User: The target is a DUF2007 domain-containing protein from Prolixibacteraceae: MNDHGKIVELYSGDEVTIQHLKQELEAAGIATMLKDGFNQGNAAGFVGGTPSVVELLVNEKDLLRAQEILKTIQGA

The starting binder is a nanobody: QVQLQESGGGTVQPGGSLKLSCSAAPEIARYFSVMGWFRQAPGQEREFVAGIGWLGGKTYYADSVKGRFTISRDNAMNAVYLQMNSVKAEDTAVYYCAARYSLSFSPRPEKYNYWGQGTQVTVSS

Here is the predicted structure of the unmutated complex.
Amino acid sequence: MNDHGKIVELYSGDEVTIQHLKQELEAAGIATMLKDGFNQGNAAGFVGGTPSVVELLVNEKDLLRAQEILKTIQGA
Amino acid sequence: QVQLQESGGGTVQPGGSLKLSCSAAPEIARYFSVMGWFRQAPGQEREFVAGIGWLGGKTYYADSVKGRFTISRDNAMNAVYLQMNSVKAEDTAVYYCAARYSLSFSPRPEKYNYWGQGTQVTVSS
């Protein structure tokens, strides 16, 4: 109940996909945060200058709205 | 706090079949995106068994169960199932249902937000 400020993962993927989803969510008024997987990917064979995984995070209070937006983008 | 409820565990002979079920109250199920099954044998870490995406079209399996186990999902019933076929002694474990908010798959237990209490599966002659 008092965890309304809790930050949770909504999606993870490549930087291009994450930036697209971030733009859509922020256009809908949902604040987003990124957890950069760049340093986490170094041991996994980082090639070509791009991180292998980026986590897209939202506040738990926005979770349902954010999920519905992503489902619409991916399910349409 | 009861979050997910597994059922269908029991004793089965090697080569036999068993179907596990997992359900959740509608209030919490609305947050679920990826769901899956994990298992834990005595003295071992929980290990990933099978996972299923939000739309039910994408499925994921640990190498040790591919071709033998099938995960499926009924979104109307807020339920996920694990059909276990051709079971082996190494499949003996407590099986846990789990769910996460993220729409992305992960085999890592620490990435899952909701867990059941577990159901015992024992494979013995």

Where do they meet?

Expert: The site spans target strand residues V8 to S12 and E55, plus helical residues from E60 to G75. Numbering runs sequentially along each chain, not by an antibody scheme. All structures and effects on binding here come from computation rather than experiment. Each step modifies the best design so far, the incumbent, and is compared with it.

User: What happens with R to D at position 30, where the binder's CDR1 rests against target L64?

Expert: It ranks about the same and is not kept. D30 only grazes target L64 and Q67, so the arginine's contact seems dispensable.

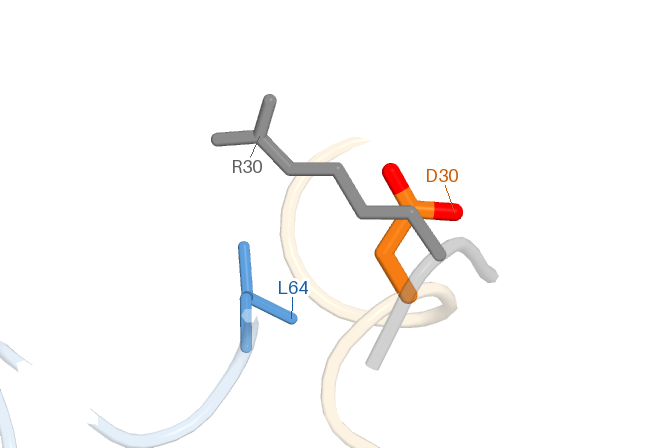
R to D at position 30 beside target L64, with the old side chain gray, the new one orange and the target blue. Throughout, dashed lines are the polar contacts of just the one model drawn; the description keeps to bonds found in a majority of the models.

User: And Y to R at position 31, L to F at 55 and P to S at 107? Only Y31 has steady contacts, touching target L63 and L64 and hydrogen-bonding through its backbone to Q67.

Expert: The ranking holds level, so the incumbent stays. R31 keeps the backbone bond and trades the leucine contacts for a salt bridge to target E60, while F55 meets target K71. Gains and losses may cancel.

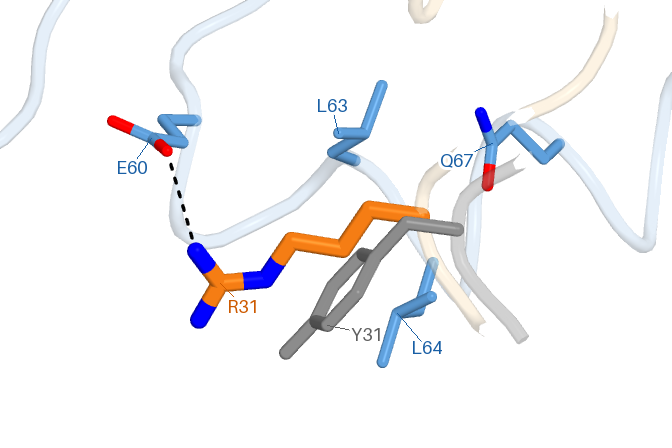
Y to R at position 31, with target E60, L63, L64 and Q67.

User: What about R to L at position 30, Y to N at 31 and S to N at 33? R30 and Y31 cover the target's leucines, and S33 hydrogen-bonds to its Q67.

Expert: That ranks worse. L30 and N31 merely brush the helix, and N33 bonds to target K71 instead. Lost nonpolar contact could be responsible, but no swap is isolated.

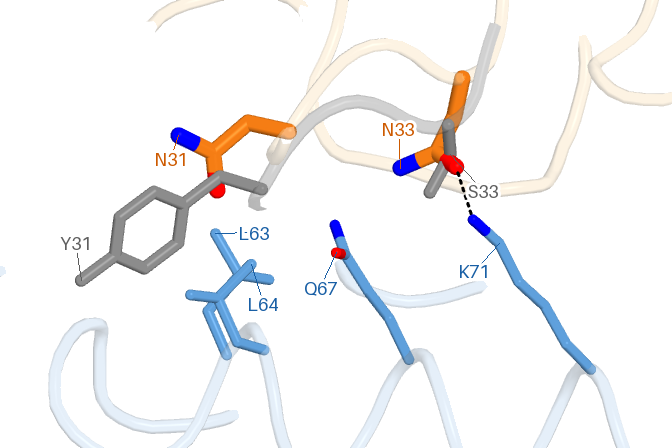
Y to N at position 31 and S to N at 33, with target L63, L64, Q67 and K71.

User: G to I at position 53? This CDR2 glycine has no steady target contact.

Expert: It roughly ties and is set aside. I53 makes no lasting contact either, though binder L55 replaces W54 against target K71.

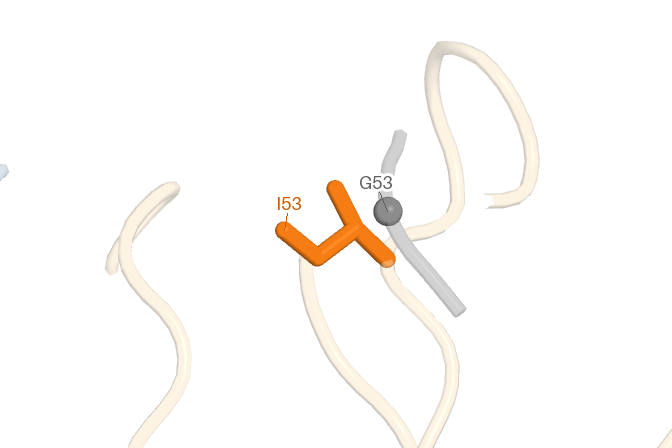
G to I at position 53, with no target residue close enough to draw.

User: In CDR3, R100 forms a salt bridge with target E9. How does R to N at position 100 fare?

Expert: It ranks far worse, and the binder cannot be placed reliably. Short, neutral asparagine probably cannot replace that charge pairing.

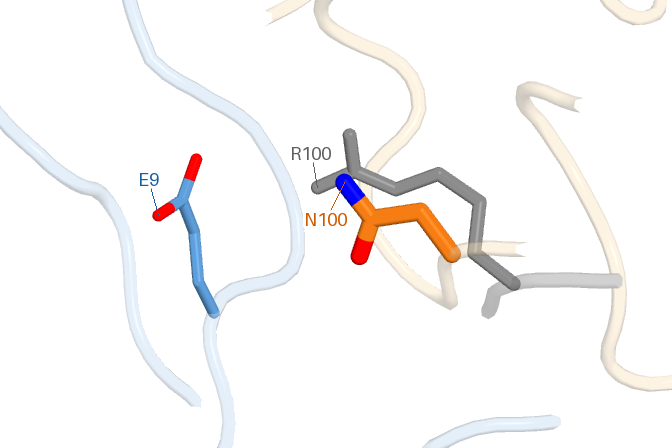
R to N at position 100, with target E9.

User: W to E at position 54, where the tryptophan lies against target K71?

Expert: The rank hardly moves, and the incumbent stands. E54 touches K71 and forms a salt bridge with it, the pose shifts, and binder L55 also reaches that lysine. Tryptophan appears replaceable here.

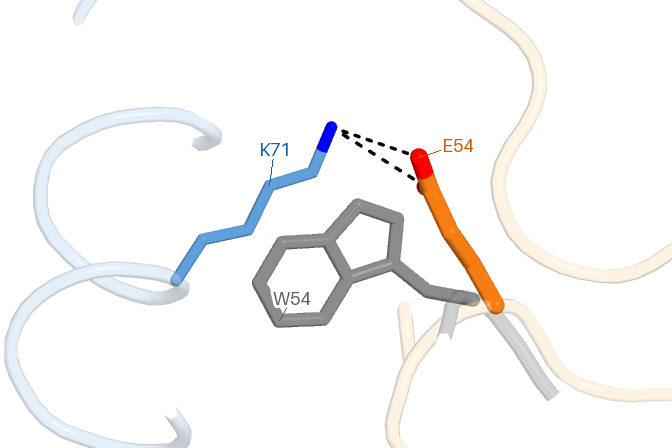
W to E at position 54, with target K71.

User: Binder L103 pairs backbone to backbone with target L10 and nestles against L70 and K71. What of L to E at position 103?

Expert: The result ranks far worse, with no dependable pose. Burying a charge beside L70 is probably costly, even with a lysine nearby.

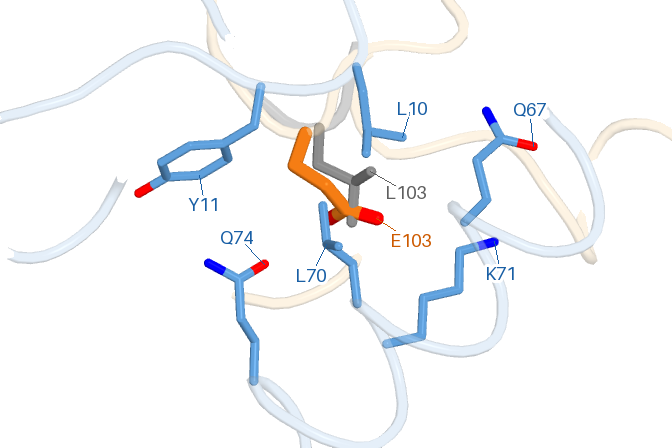
L to E at position 103, with target L10, L70 and K71 among its neighbors.

User: S to G at position 104? The serine contacts target Y11 and S12 and hydrogen-bonds to the S12 backbone.

Expert: Glycine ranks far worse and leaves the placement uncertain. It removes the hydroxyl and may also loosen the loop.

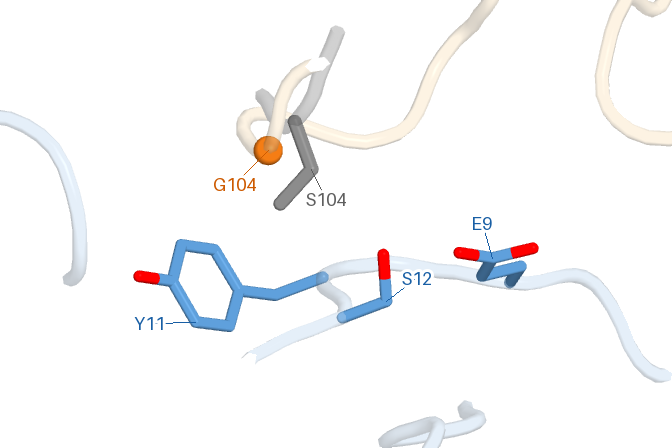
S to G at position 104, with target E9, Y11 and S12.

User: Consider S to L at position 102, L to Q at 103 and K to N at 111. S102 hydrogen-bonds to target E9 and the L10 backbone, L103 meets target L70 and K71, and K111 pairs with target E55.

Expert: Together they rank far worse, and no trustworthy complex emerges. Crowding, lost hydrophobic contact or the missing salt bridge could each contribute.

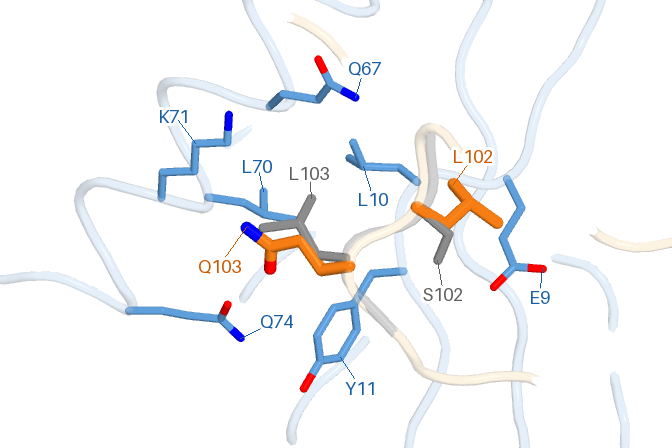
S to L at position 102 and L to Q at 103, laid onto the earlier pose near target E9, L10, L70 and K71.

User: What about K to E at position 111 alone, at that salt bridge to target E55?

Expert: This ranks worse. E111 sits near target E9 and E55, suggesting repulsion between like charges, and binder S104 loses its close fit against target S12.

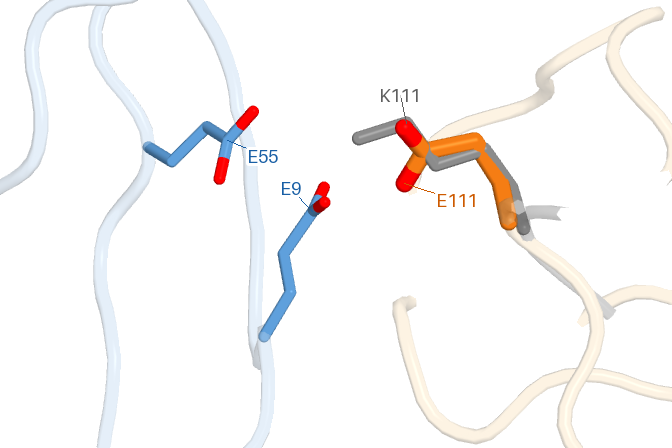
K to E at position 111, with target E9 and E55.

User: And L to N at position 103, replacing the leucine against target L70 and K71?

Expert: It ranks far worse, without a reliable pose. Asparagine is neutral, so charge alone cannot explain the losses here. A need for nonpolar contact fits every replacement tried.

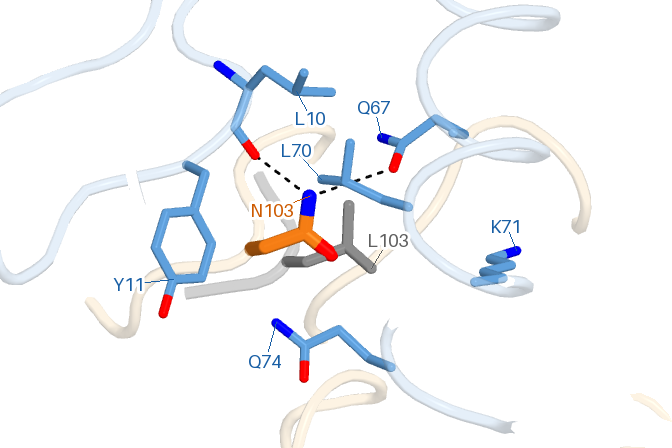
L to N at position 103, with target residues including L10, L70 and K71.

User: S to T at position 102, where serine bonds to target E9 and the L10 backbone?

Expert: Threonine ranks far worse, and the binding geometry is unresolved. It retains a hydroxyl, so its extra methyl group probably crowds the strand or misdirects the hydrogen bonds.

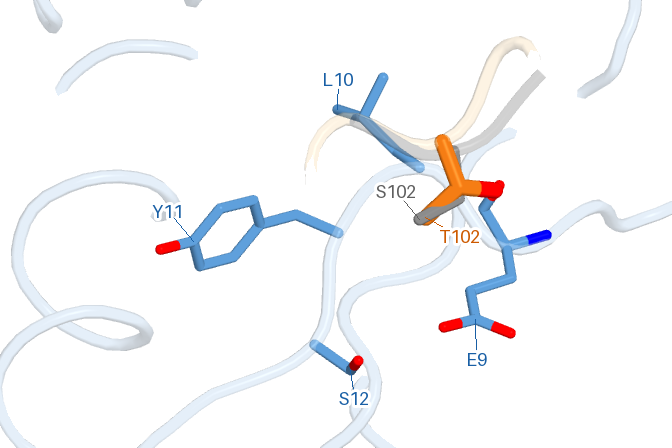
S to T at position 102, with target E9, L10, Y11 and S12.

User: How about F to M at position 32, S to A at 33 and S to R at 104? F32 skims target K71, S33 bonds to target Q67, and S104 sits against target Y11 and S12.

Expert: The combination ranks far worse. M32 has no steady contact, and A33 loses the hydrogen bond. R104 still touches Y11 and bonds to the S12 backbone, but no longer fits against S12. The lost bond or the added bulk might be to blame.

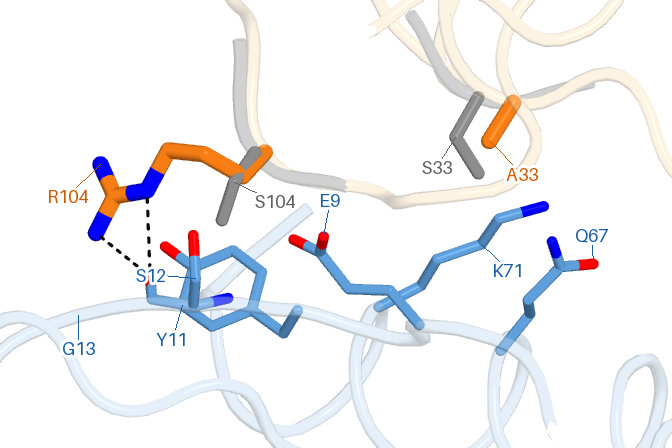
S to R at position 104 and S to A at 33, with target residues including Y11, S12 and Q67.

User: Y to R at position 31, W to L at 54 and L to F at 55? Y31 contacts target L63, L64 and Q67, W54 leans on target K71, and L55 has no steady partner.

Expert: This ranks better and becomes the incumbent. R31 preserves the tyrosine's contacts, while F55 takes over at K71 and L54 has no lasting contact. R31 and F55 brought no gain earlier alongside W54 and S107, so a smaller residue at 54 may help F55 settle against the lysine's hydrocarbon stem.

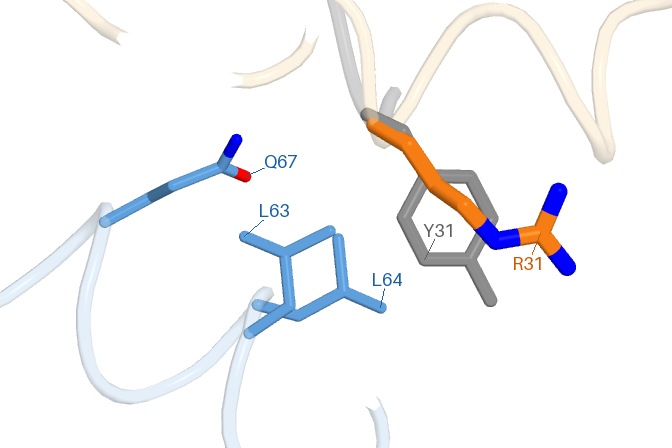
Y to R at position 31, with target L63, L64 and Q67.

User: P to S at position 107, which has no steady target contact?

Expert: The ranking is essentially unchanged, so proline stays. Serine finds no partner either, making it less likely that this swap masked a gain earlier.

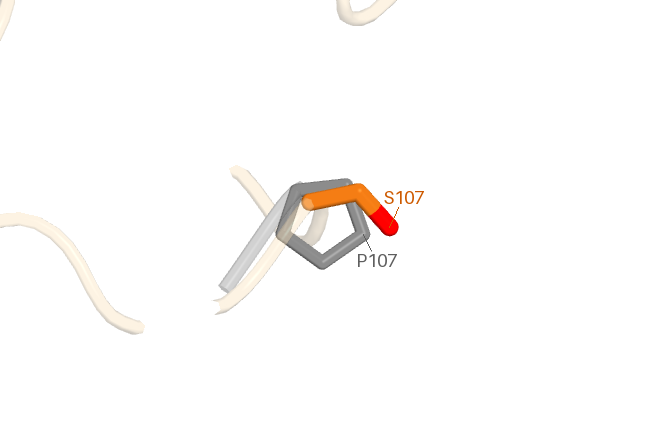
P to S at position 107, with no target residue near enough to show.

User: S to I at position 33, at the hydrogen bond to target Q67?

Expert: That ranks far worse, with no credible placement. Isoleucine's side chain cannot make the bond and may be too bulky. Every variant that replaces S33 has lost ground.

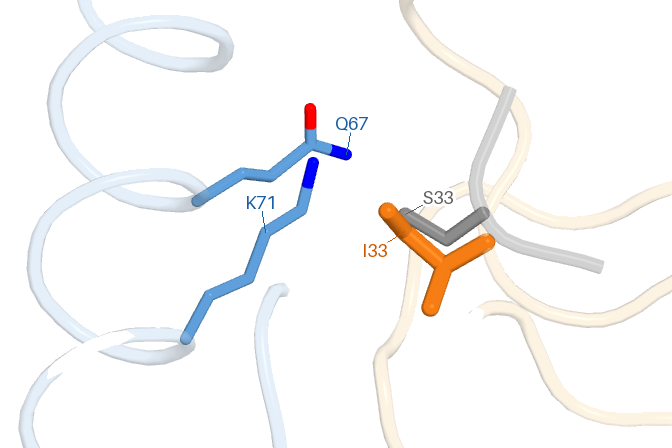
S to I at position 33, with target Q67 and K71.

User: What of R to G at position 30, R to K at 31 and S to H at 102? R30 touches target L64, R31 touches target L63, L64 and Q67, and S102 bonds to target E9 and L10.

Expert: The trio ranks far worse, and its pose is uncertain. Given the threonine result, histidine at 102 is a plausible cause, though the other swaps may contribute.

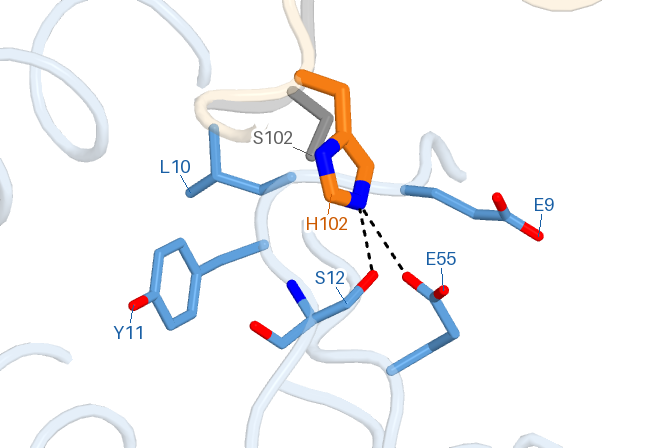
S to H at position 102, with target E9 to S12 and E55.

User: G to I at position 53 on the present incumbent? The glycine still lacks steady target contact.

Expert: Now it ranks better and is carried forward. I53 has no steady partner, and binder R31 loses touch with target L64, so the contacts do not explain the gain. Isoleucine may shape CDR2 favorably beside L54 and F55.

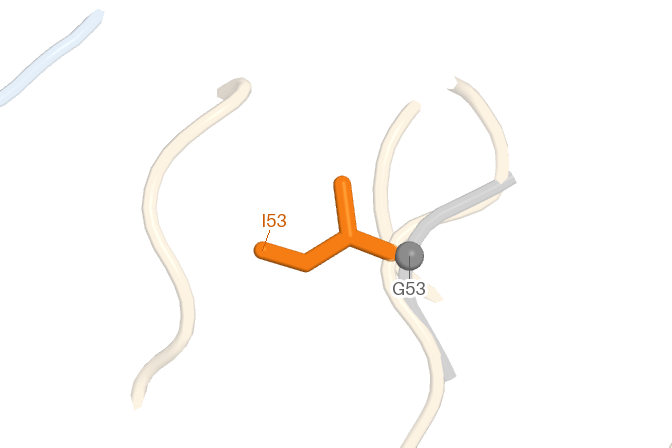
G to I at position 53, with no target residue within drawing range.

User: F to I at position 32, which currently makes no steady target contact?

Expert: The design ranks better, and the swap is kept. I32 has no lasting contact, while binder R31 moves from target L63 to L64. The benefit may be indirect, through how CDR1 sits.

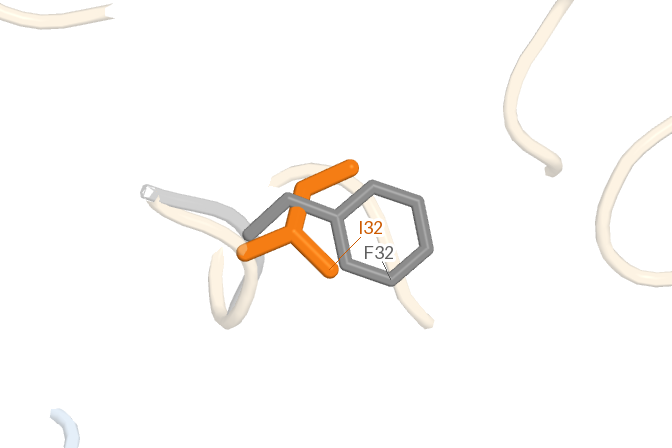
F to I at position 32, with no target residue close enough to appear.

User: Which design is best overall?

Expert: The current incumbent: QVQLQESGGGTVQPGGSLKLSCSAAPEIARRISVMGWFRQAPGQEREFVAGIILFGGKTYYADSVKGRFTISRDNAMNAVYLQMNSVKAEDTAVYYCAARYSLSFSPRPEKYNYWGQGTQVTVSS

It carries Y to R at position 31, F to I at 32, G to I at 53, W to L at 54 and L to F at 55. It ranks far better than the start, with a confidently predicted interface.

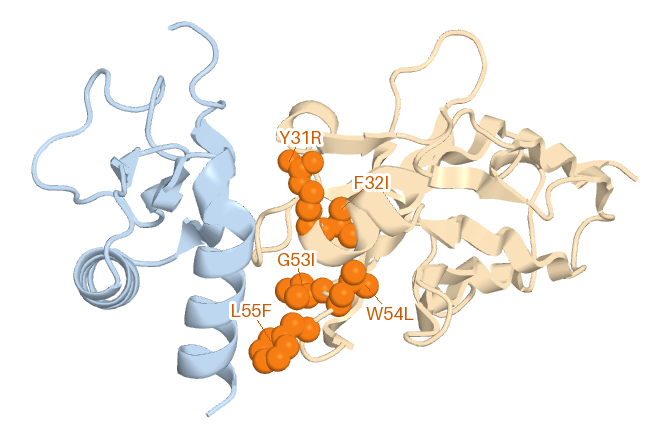
The whole final complex, with the target pale blue, the binder pale orange and the changed side chains as orange spheres.

User: What does this target want from a binder?

Expert: The predictions favor an intact CDR3 along the target's strand: small serines at 102 and 104 for hydrogen bonding, hydrophobic L103 against target L70 and K71, and positive R100 and K111 facing target E9 and E55. Binder Y101 contacts both strand and helix but is never varied.

Along the helix, they favor S33 bonding to target Q67, R31 reaching target E60 and L64, and F55 against target K71 and G75, though R31 and F55 gain only as a group with L54. Isoleucines at 32 and 53 help in that setting without steady target contact, so a neutral swap can merit another try once its neighbors change.

They disfavor polar residues at 103, extra bulk at 33 or 102, glycine at 104, losing the charge at 100 and reversing it at 111.